# Side-chain substitutions in a minibinder designed against glutamate 5-kinase

Target sequence, from glutamate 5-kinase: MGLREELQADLAEAFNTDLADAVLAFIGEYLGPGVWDPVNETTTAQPATYTGRGVLSRYEDSRIDNINILVGDLRLTALANEVTDTPGVGHKITAPDLMDRAKQVVYLVKSVRADAASATYRIQLRKA

Starting minibinder sequence: SEEEERRRLENRFESIQDKMFKRLRKEIEGLSDEERVKKLKQFAELMKEIKKLFDFKMELEENQ

The predicted pose of the binder on its target:
Amino acid sequence: MGLREELQADLAEAFNTDLADAVLAFIGEYLGPGVWDPVNETTTAQPATYTGRGVLSRYEDSRIDNINILVGDLRLTALANEVTDTPGVGHKITAPDLMDRAKQVVYLVKSVRADAASATYRIQLRKA
Amino acid sequence: SEEEERRRLENRFESIQDKMFKRLRKEIEGLSDEERVKKLKQFAELMKEIKKLFDFKMELEENQ
């Protein structure tokens, strides 16, 4: 088992235990390439969904430049092996509100980065 | 008990860091000095990002 797999296992255990009340589930959505429908003579966008879990937090004030990272943008750190598709810019992510876990909020994905070990995604979210 | 929770979270992060560092040392064995330094810097940044998760959890408990 390599470093990535071990880190992912240790983080998953932490997500289940020590970090459980900071972890939230989310649903990602995007429209895939259109598919020609010869019966109806239309091109139909192909919706796709995926799931994952992660920690939603605010960016540090020093990171907010009001150009790339705006006030109110959130960072979602997700275990890459648990996300069932690849997050991408322009996707929508529905997750609990940072302040009210009972309320679902739709966010737009502004950027996605993998860490150096490819164990987690760091996803920049902005309220839609 | 808030102090106990902080210590538990710090110990958990340190345990993960120690385990991953031992793994890293095996993976960089035999690499050039330049490549080893690069991998160690990448590891330090990775652990810094992971520590933020534990720090955020501690902040949640402090703001209750």

Every structure and every statement about binding here came from computation, not from experiment.

## Charged contacts along both helices

R23L was predicted to diminish binding greatly. In helix 1 of the binder, Arg23 had formed a salt bridge with target Glu6 and a hydrogen bond to the backbone of target Met1. Leucine could make neither, and it settled against the target's Leu3, Arg4 and Ala117 as the binder shifted. Binder Glu27 also lost its hydrogen bond to the backbone of target Leu3, pairing with Arg4 instead. A wholly nonpolar side chain probably suited this partly polar site poorly.

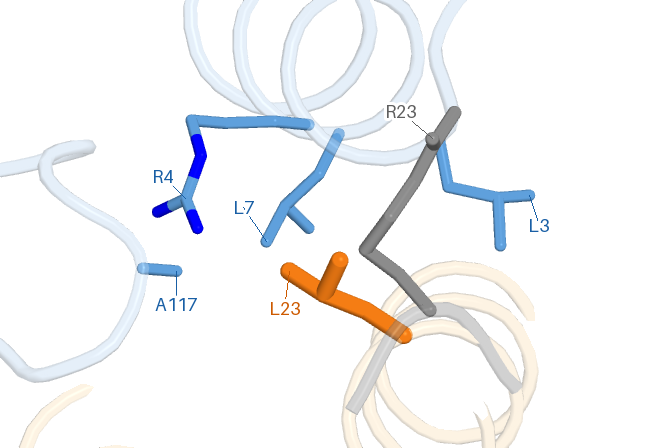
R23L near target Leu3, Arg4, Leu7 and Ala117, with the old binder laid onto the new pose, the old side chain gray, the new one orange and target residues blue. These views use one predicted model apiece and draw its polar contacts as dashes; the text follows the consensus of the predictions, so the two can differ.

With E49R/K52I/F54L, all in helix 2, predicted binding was far weaker, and the binder could not be placed reliably. Binder Glu49 and Lys52 had formed salt bridges with target Arg122 and Glu60, respectively, while Phe54 had rested against target Leu19. An arginine facing Arg122 may have been repelled, but the other substitutions removed a charge and an aromatic ring, so the cause remained open.

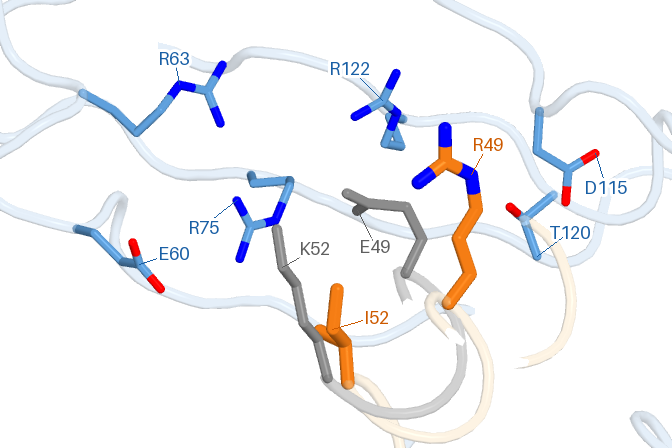
E49R and K52I near target Glu60, Arg63, Arg75 and Arg122.

K57H left the modelled interaction essentially unchanged, and the starting design remained the running best. Lys57, in the binder's helix 2, had touched target Leu19 and paired with target Asp21, whereas the shorter, mostly neutral histidine made no lasting contact. New contacts elsewhere, including binder Phe54 with target Ala14, may have compensated, or the salt bridge may have contributed little.

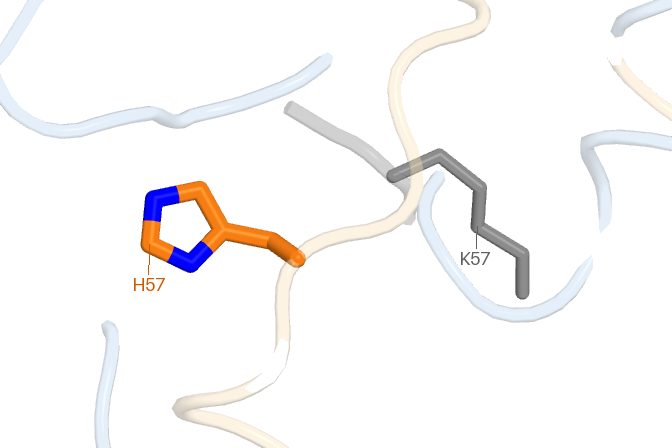
K57H, with the old binder laid onto the new pose and no target residue near enough to draw.

K19R strengthened the modelled interaction and became the running best. Lys19, in the binder's helix 1, had lain against target Glu6 and Asp10 and formed a salt bridge with the latter. Arginine retained only the salt bridge, so the contacts did not explain the gain. Its guanidinium group can engage both oxygens of a carboxylate, which may have made for a better pairing.

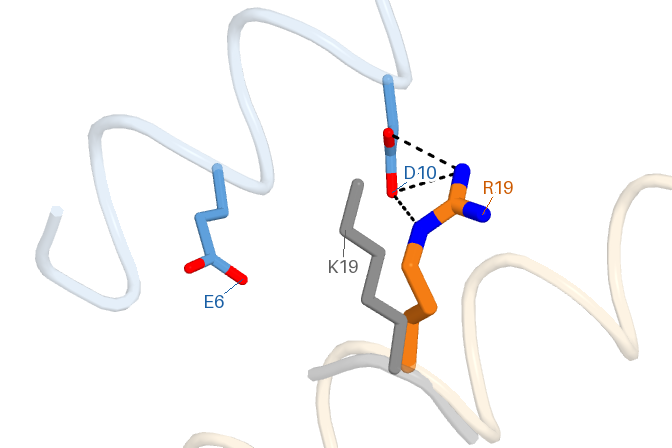
K19R beside target Glu6 and Asp10.

## Helix 1 and the target's acidic surface

Predicted binding fell sharply with R12E/R23H/E27K, which yielded no dependable model of the complex. Binder Arg12 had formed salt bridges with target Glu13 and Asp18 and a hydrogen bond with Thr17, so a glutamate there would probably have been repelled. The variant also replaced Arg23 and Glu27, which had bonded to the backbone at the target's N-terminus, and their share of the loss could not be separated.

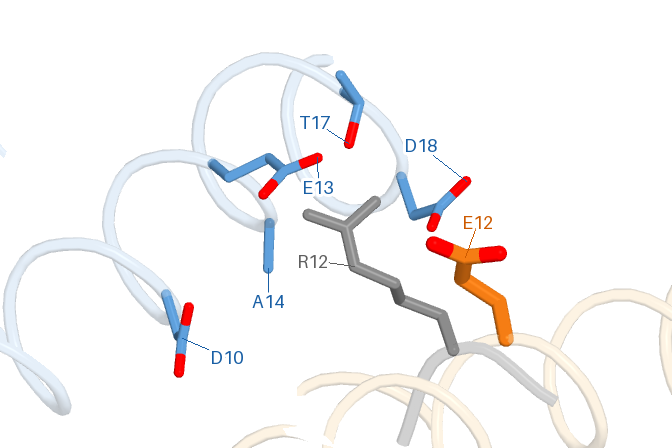
R12E among target Asp10, Glu13, Ala14, Thr17 and Asp18.

L9M/I16A/L60Q also made the modelled interaction much weaker, leaving the binder's position uncertain. In helix 1, Leu9 and Ile16 had leaned against target Asp18 and Asp10, respectively, and in helix 2, Leu60 had covered target Ala22. The replacements were more flexible, smaller and more polar, in that order. Any of them might have loosened the fit.

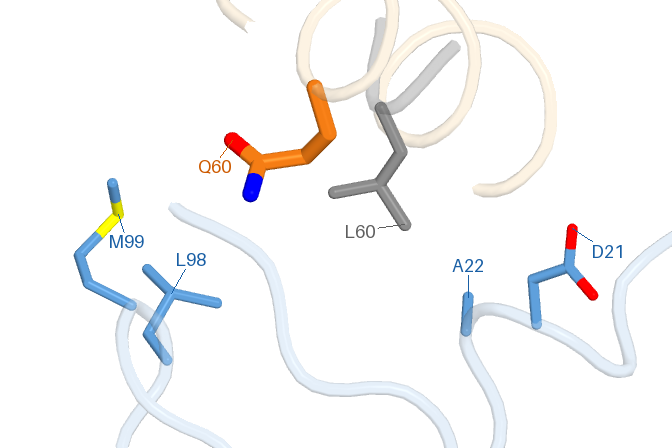
L60Q near target Asp21, Ala22, Leu98 and Met99.

For R12Q/R19Y/K52F, predicted binding was far weaker, and no trustworthy arrangement of the chains emerged. Each substitution removed a positive binder side chain from a salt bridge with the target: Arg12 with Glu13 and Asp18, Arg19 with Asp10, and Lys52 with Glu60. Glutamine and tyrosine can donate hydrogen bonds, but they probably could not replace so much charge complementarity.

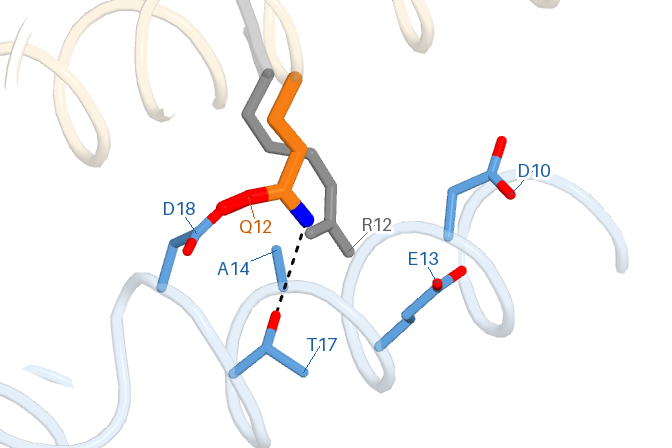
R12Q near target Asp10, Glu13, Thr17 and Asp18.

R12H/I16Y/M20I was predicted to diminish binding severely, again without a well-defined complex. These binder positions occupied successive turns of helix 1, where Arg12 had reached target Glu13 and Asp18, Ile16 had met Asp10, and Met20 had touched Leu3, Glu6 and Leu7. Histidine's lesser reach and charge, tyrosine's bulk and isoleucine's branching were all plausible causes, though none was tested alone.

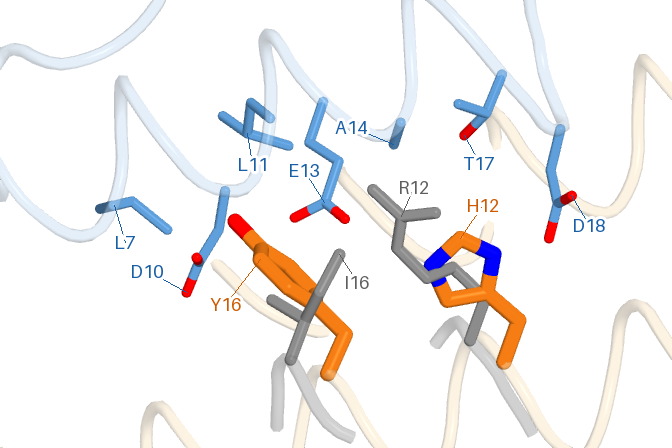
R12H and I16Y facing target Leu7, Asp10, Glu13, Ala14 and Asp18.

## The inner face of helix 2

L46M/E49H/K57R was predicted to boost binding, and all three substitutions were carried into the running best. Binder Leu46 had touched target Leu7 and Asp115, whereas methionine lay against Asp115 and Ala117. His49 hydrogen-bonded to target Arg122, and binder Glu45 took over the salt bridge that Glu49 had made. Arg57 preserved lysine's contacts with target Leu19 and Asp21, while adding contact with Ala22 and a hydrogen bond to the backbone of Asp18. Arginine's longer reach and extra donors may have helped, but no variant isolated their effect.

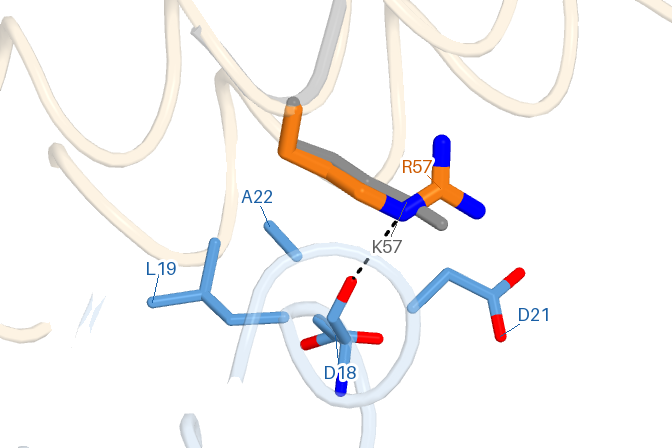
K57R beside target Asp18, Leu19, Asp21 and Ala22.

The modelled interaction became far weaker with I16L/I50M/F54W. Binder Leu16 still met target Asp10, but Met50 kept only target Leu11, losing isoleucine's contact with Leu7. Trp54 extended beyond target Leu19 to Ala14 and Asp18. Meanwhile, binder Arg8 lost its salt bridge with target Asp18, and Arg12 lost its contacts with Ala14 and Thr17. The larger ring may have crowded out these arginines, although poorer packing at position 50 could also have contributed.

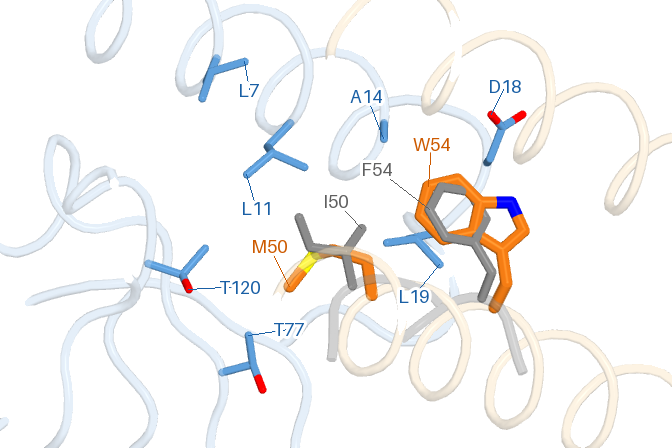
F54W and I50M near target Leu7, Leu11, Ala14, Asp18 and Leu19.

## Around target Asp18 and Leu7

R8S/L9D/I50M greatly reduced predicted binding, and the chains found no reliable fit. Binder Arg8 had paired with target Asp18, and Leu9 had rested against the same residue. Serine removed the favorable charge while aspartate introduced a like charge, probably a poor combination there. Methionine once more replaced the binder isoleucine that had contacted target Leu7 and Leu11, providing another possible cause.

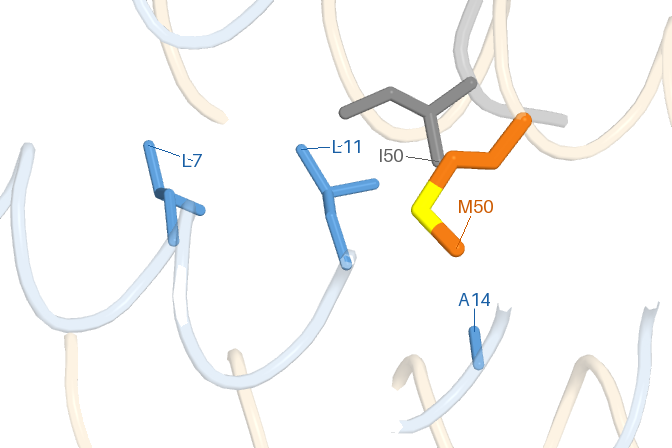
I50M near target Leu7, Leu11 and Ala14.

L9A alone made predicted binding much weaker. Unlike leucine, the small alanine did not stay in contact with target Asp18. The binder's Arg8 and Glu45 also lost their salt bridges with target Asp18 and Arg122, and new nonpolar contacts with target Leu7 and Ala14 did not make up the difference. Leu9 may therefore have steadied this end of helix 1, mattering more than its modest contact suggested.

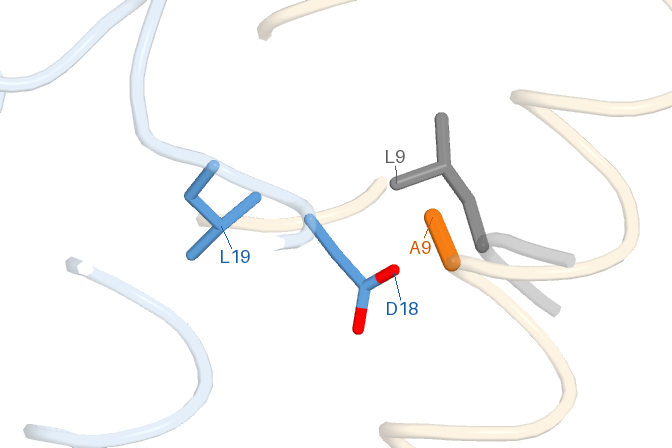
L9A near target Asp18 and Leu19.

A large drop in predicted binding followed R12P/E27R/I50V, for which the binder's placement was unresolved. Proline could not reproduce Arg12's bonds to target Thr17 and Asp18, and it tends to disrupt helices. The variant also reversed the charge at binder position 27, which had bonded to the backbone of target Leu3, and shortened the side chain facing target Leu7 and Leu11. Proline was a likely but unproven cause.

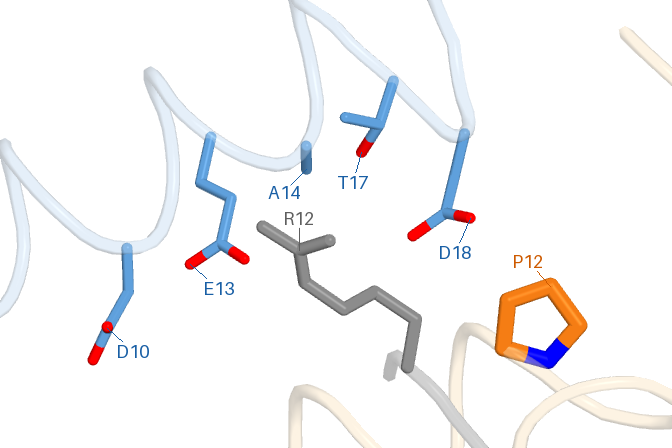
R12P near target Glu13, Ala14, Thr17 and Asp18.

M20D/I50A/E59R weakened the modelled interaction drastically and gave no credible docking arrangement. Binder Met20 had lain against target Leu3, Glu6 and Leu7, so aspartate would have put a negative charge among leucines and acidic residues. Ala50 probably left a gap beside target Leu7 and Leu11. Binder Glu59 had made no persistent contact, leaving the effect of its replacement unclear.

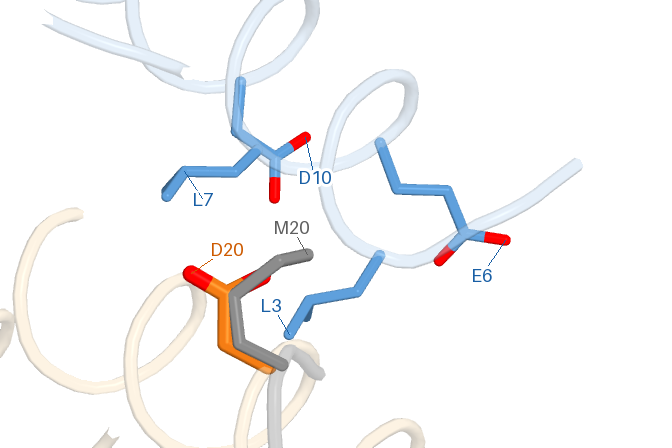
M20D near target Leu3, Glu6, Leu7 and Asp10, with the variant laid onto the earlier design's pose.

With R8K/Q42L/E59V, predicted binding was weaker, though the loss was less severe. Binder Lys8 maintained the salt bridge with target Asp18, Leu42 touched target Ala116 as glutamine had, and Val59 stayed clear of the target. These local contacts did not explain the decline. Elsewhere, binder Phe54 and Met47 gained contacts, but Glu45 parted from target Arg122 and Phe56 from target Ala22 and Val55, suggesting that helix 2 had settled differently.

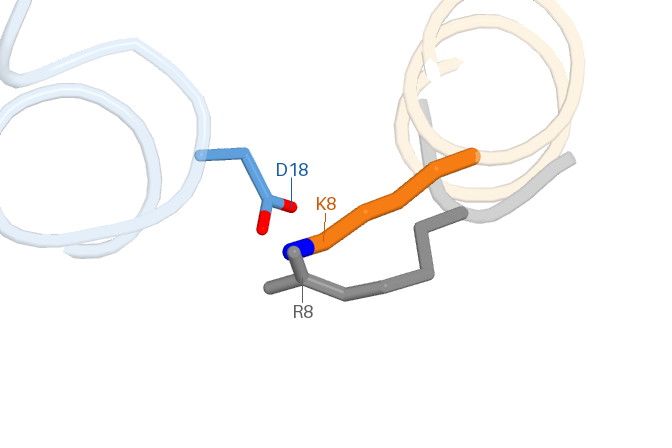
R8K beside target Asp18.

Q17K/M20A/R23Q made the modelled interaction stronger and became the running best. Binder position 17 had no sustained target contact before or after. Ala20 only grazed target Leu3 and Leu7, while Gln23 lay against target Gly2, Leu3 and Glu6 without arginine's salt bridge or backbone hydrogen bond. Binder Arg19 now also reached target Glu6, and Met47 reached target Leu7. These neighbors may have compensated for the smaller side chains, but no single substitution could be credited. The result suggested that leucine's trouble at position 23 had lain more in its nonpolar character or shape than in its lack of charge.

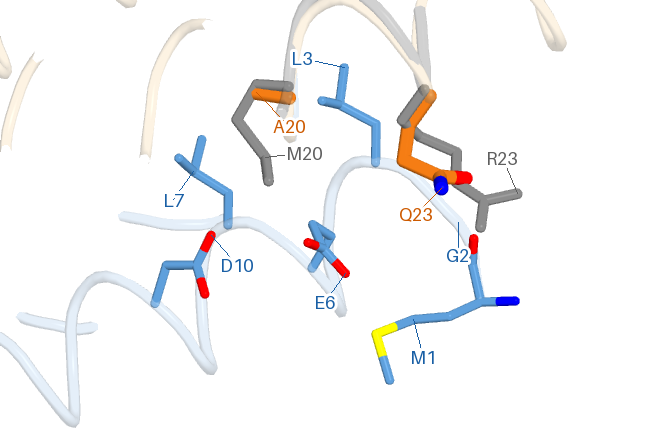
R23Q and M20A near target Gly2, Leu3, Glu6, Leu7 and Asp10.

## The resulting interface

The best design overall combined Q17K/K19R/M20A/R23Q/L46M/E49H/K57R. Its predicted binding was far stronger than that of the starting design, and its interface was modelled with confidence.

Final sequence: SEEEERRRLENRFESIKDRAFKQLRKEIEGLSDEERVKKLKQFAEMMKHIKKLFDFRMELEENQ

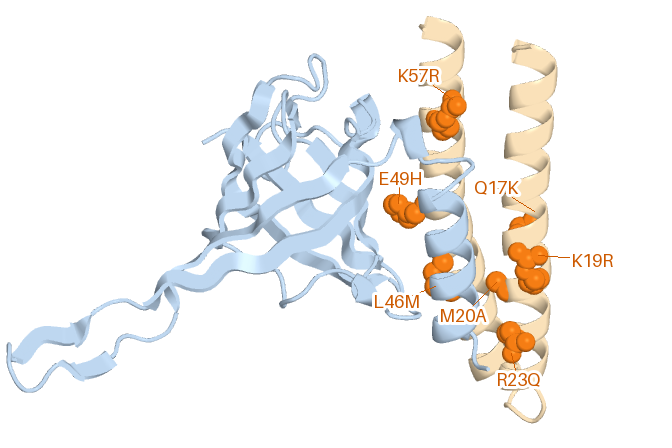
The whole final complex, with the target pale blue, the binder pale orange and side chains that differ from the start as orange spheres.

The predictions favored a positively charged helix 1, with Arg8 and Arg12 at target Asp18 and Arg19 at target Glu6 and Asp10. Single substitutions supported arginine over lysine at binder position 19 and leucine over alanine at position 9. Position 23 accepted polar arginine or glutamine, and position 20 tolerated alanine when changed alongside positions 17 and 23.

In helix 2, the favored design placed nonpolar side chains against the target: Met47 and Ile50 at Leu7, Phe54 at Leu19, Leu53 and Phe56 at Val55, and Met46 at Ala117. Around them, binder Glu45 and His49 engaged target Arg122, Lys52 paired with target Glu60, and Arg57 paired with target Asp21, although a salt bridge at position 57 had earlier appeared dispensable.

The predictions argued most directly against alanine at binder position 9 and leucine at position 23. Every variant that replaced Arg12, Ile16 or Ile50 was also predicted to bind far more weakly, but always with other substitutions present. With the same caution, the predictions disfavored acidic residues at positions 9, 12 and 20, proline at 12, arginine at 49 and tryptophan at 54.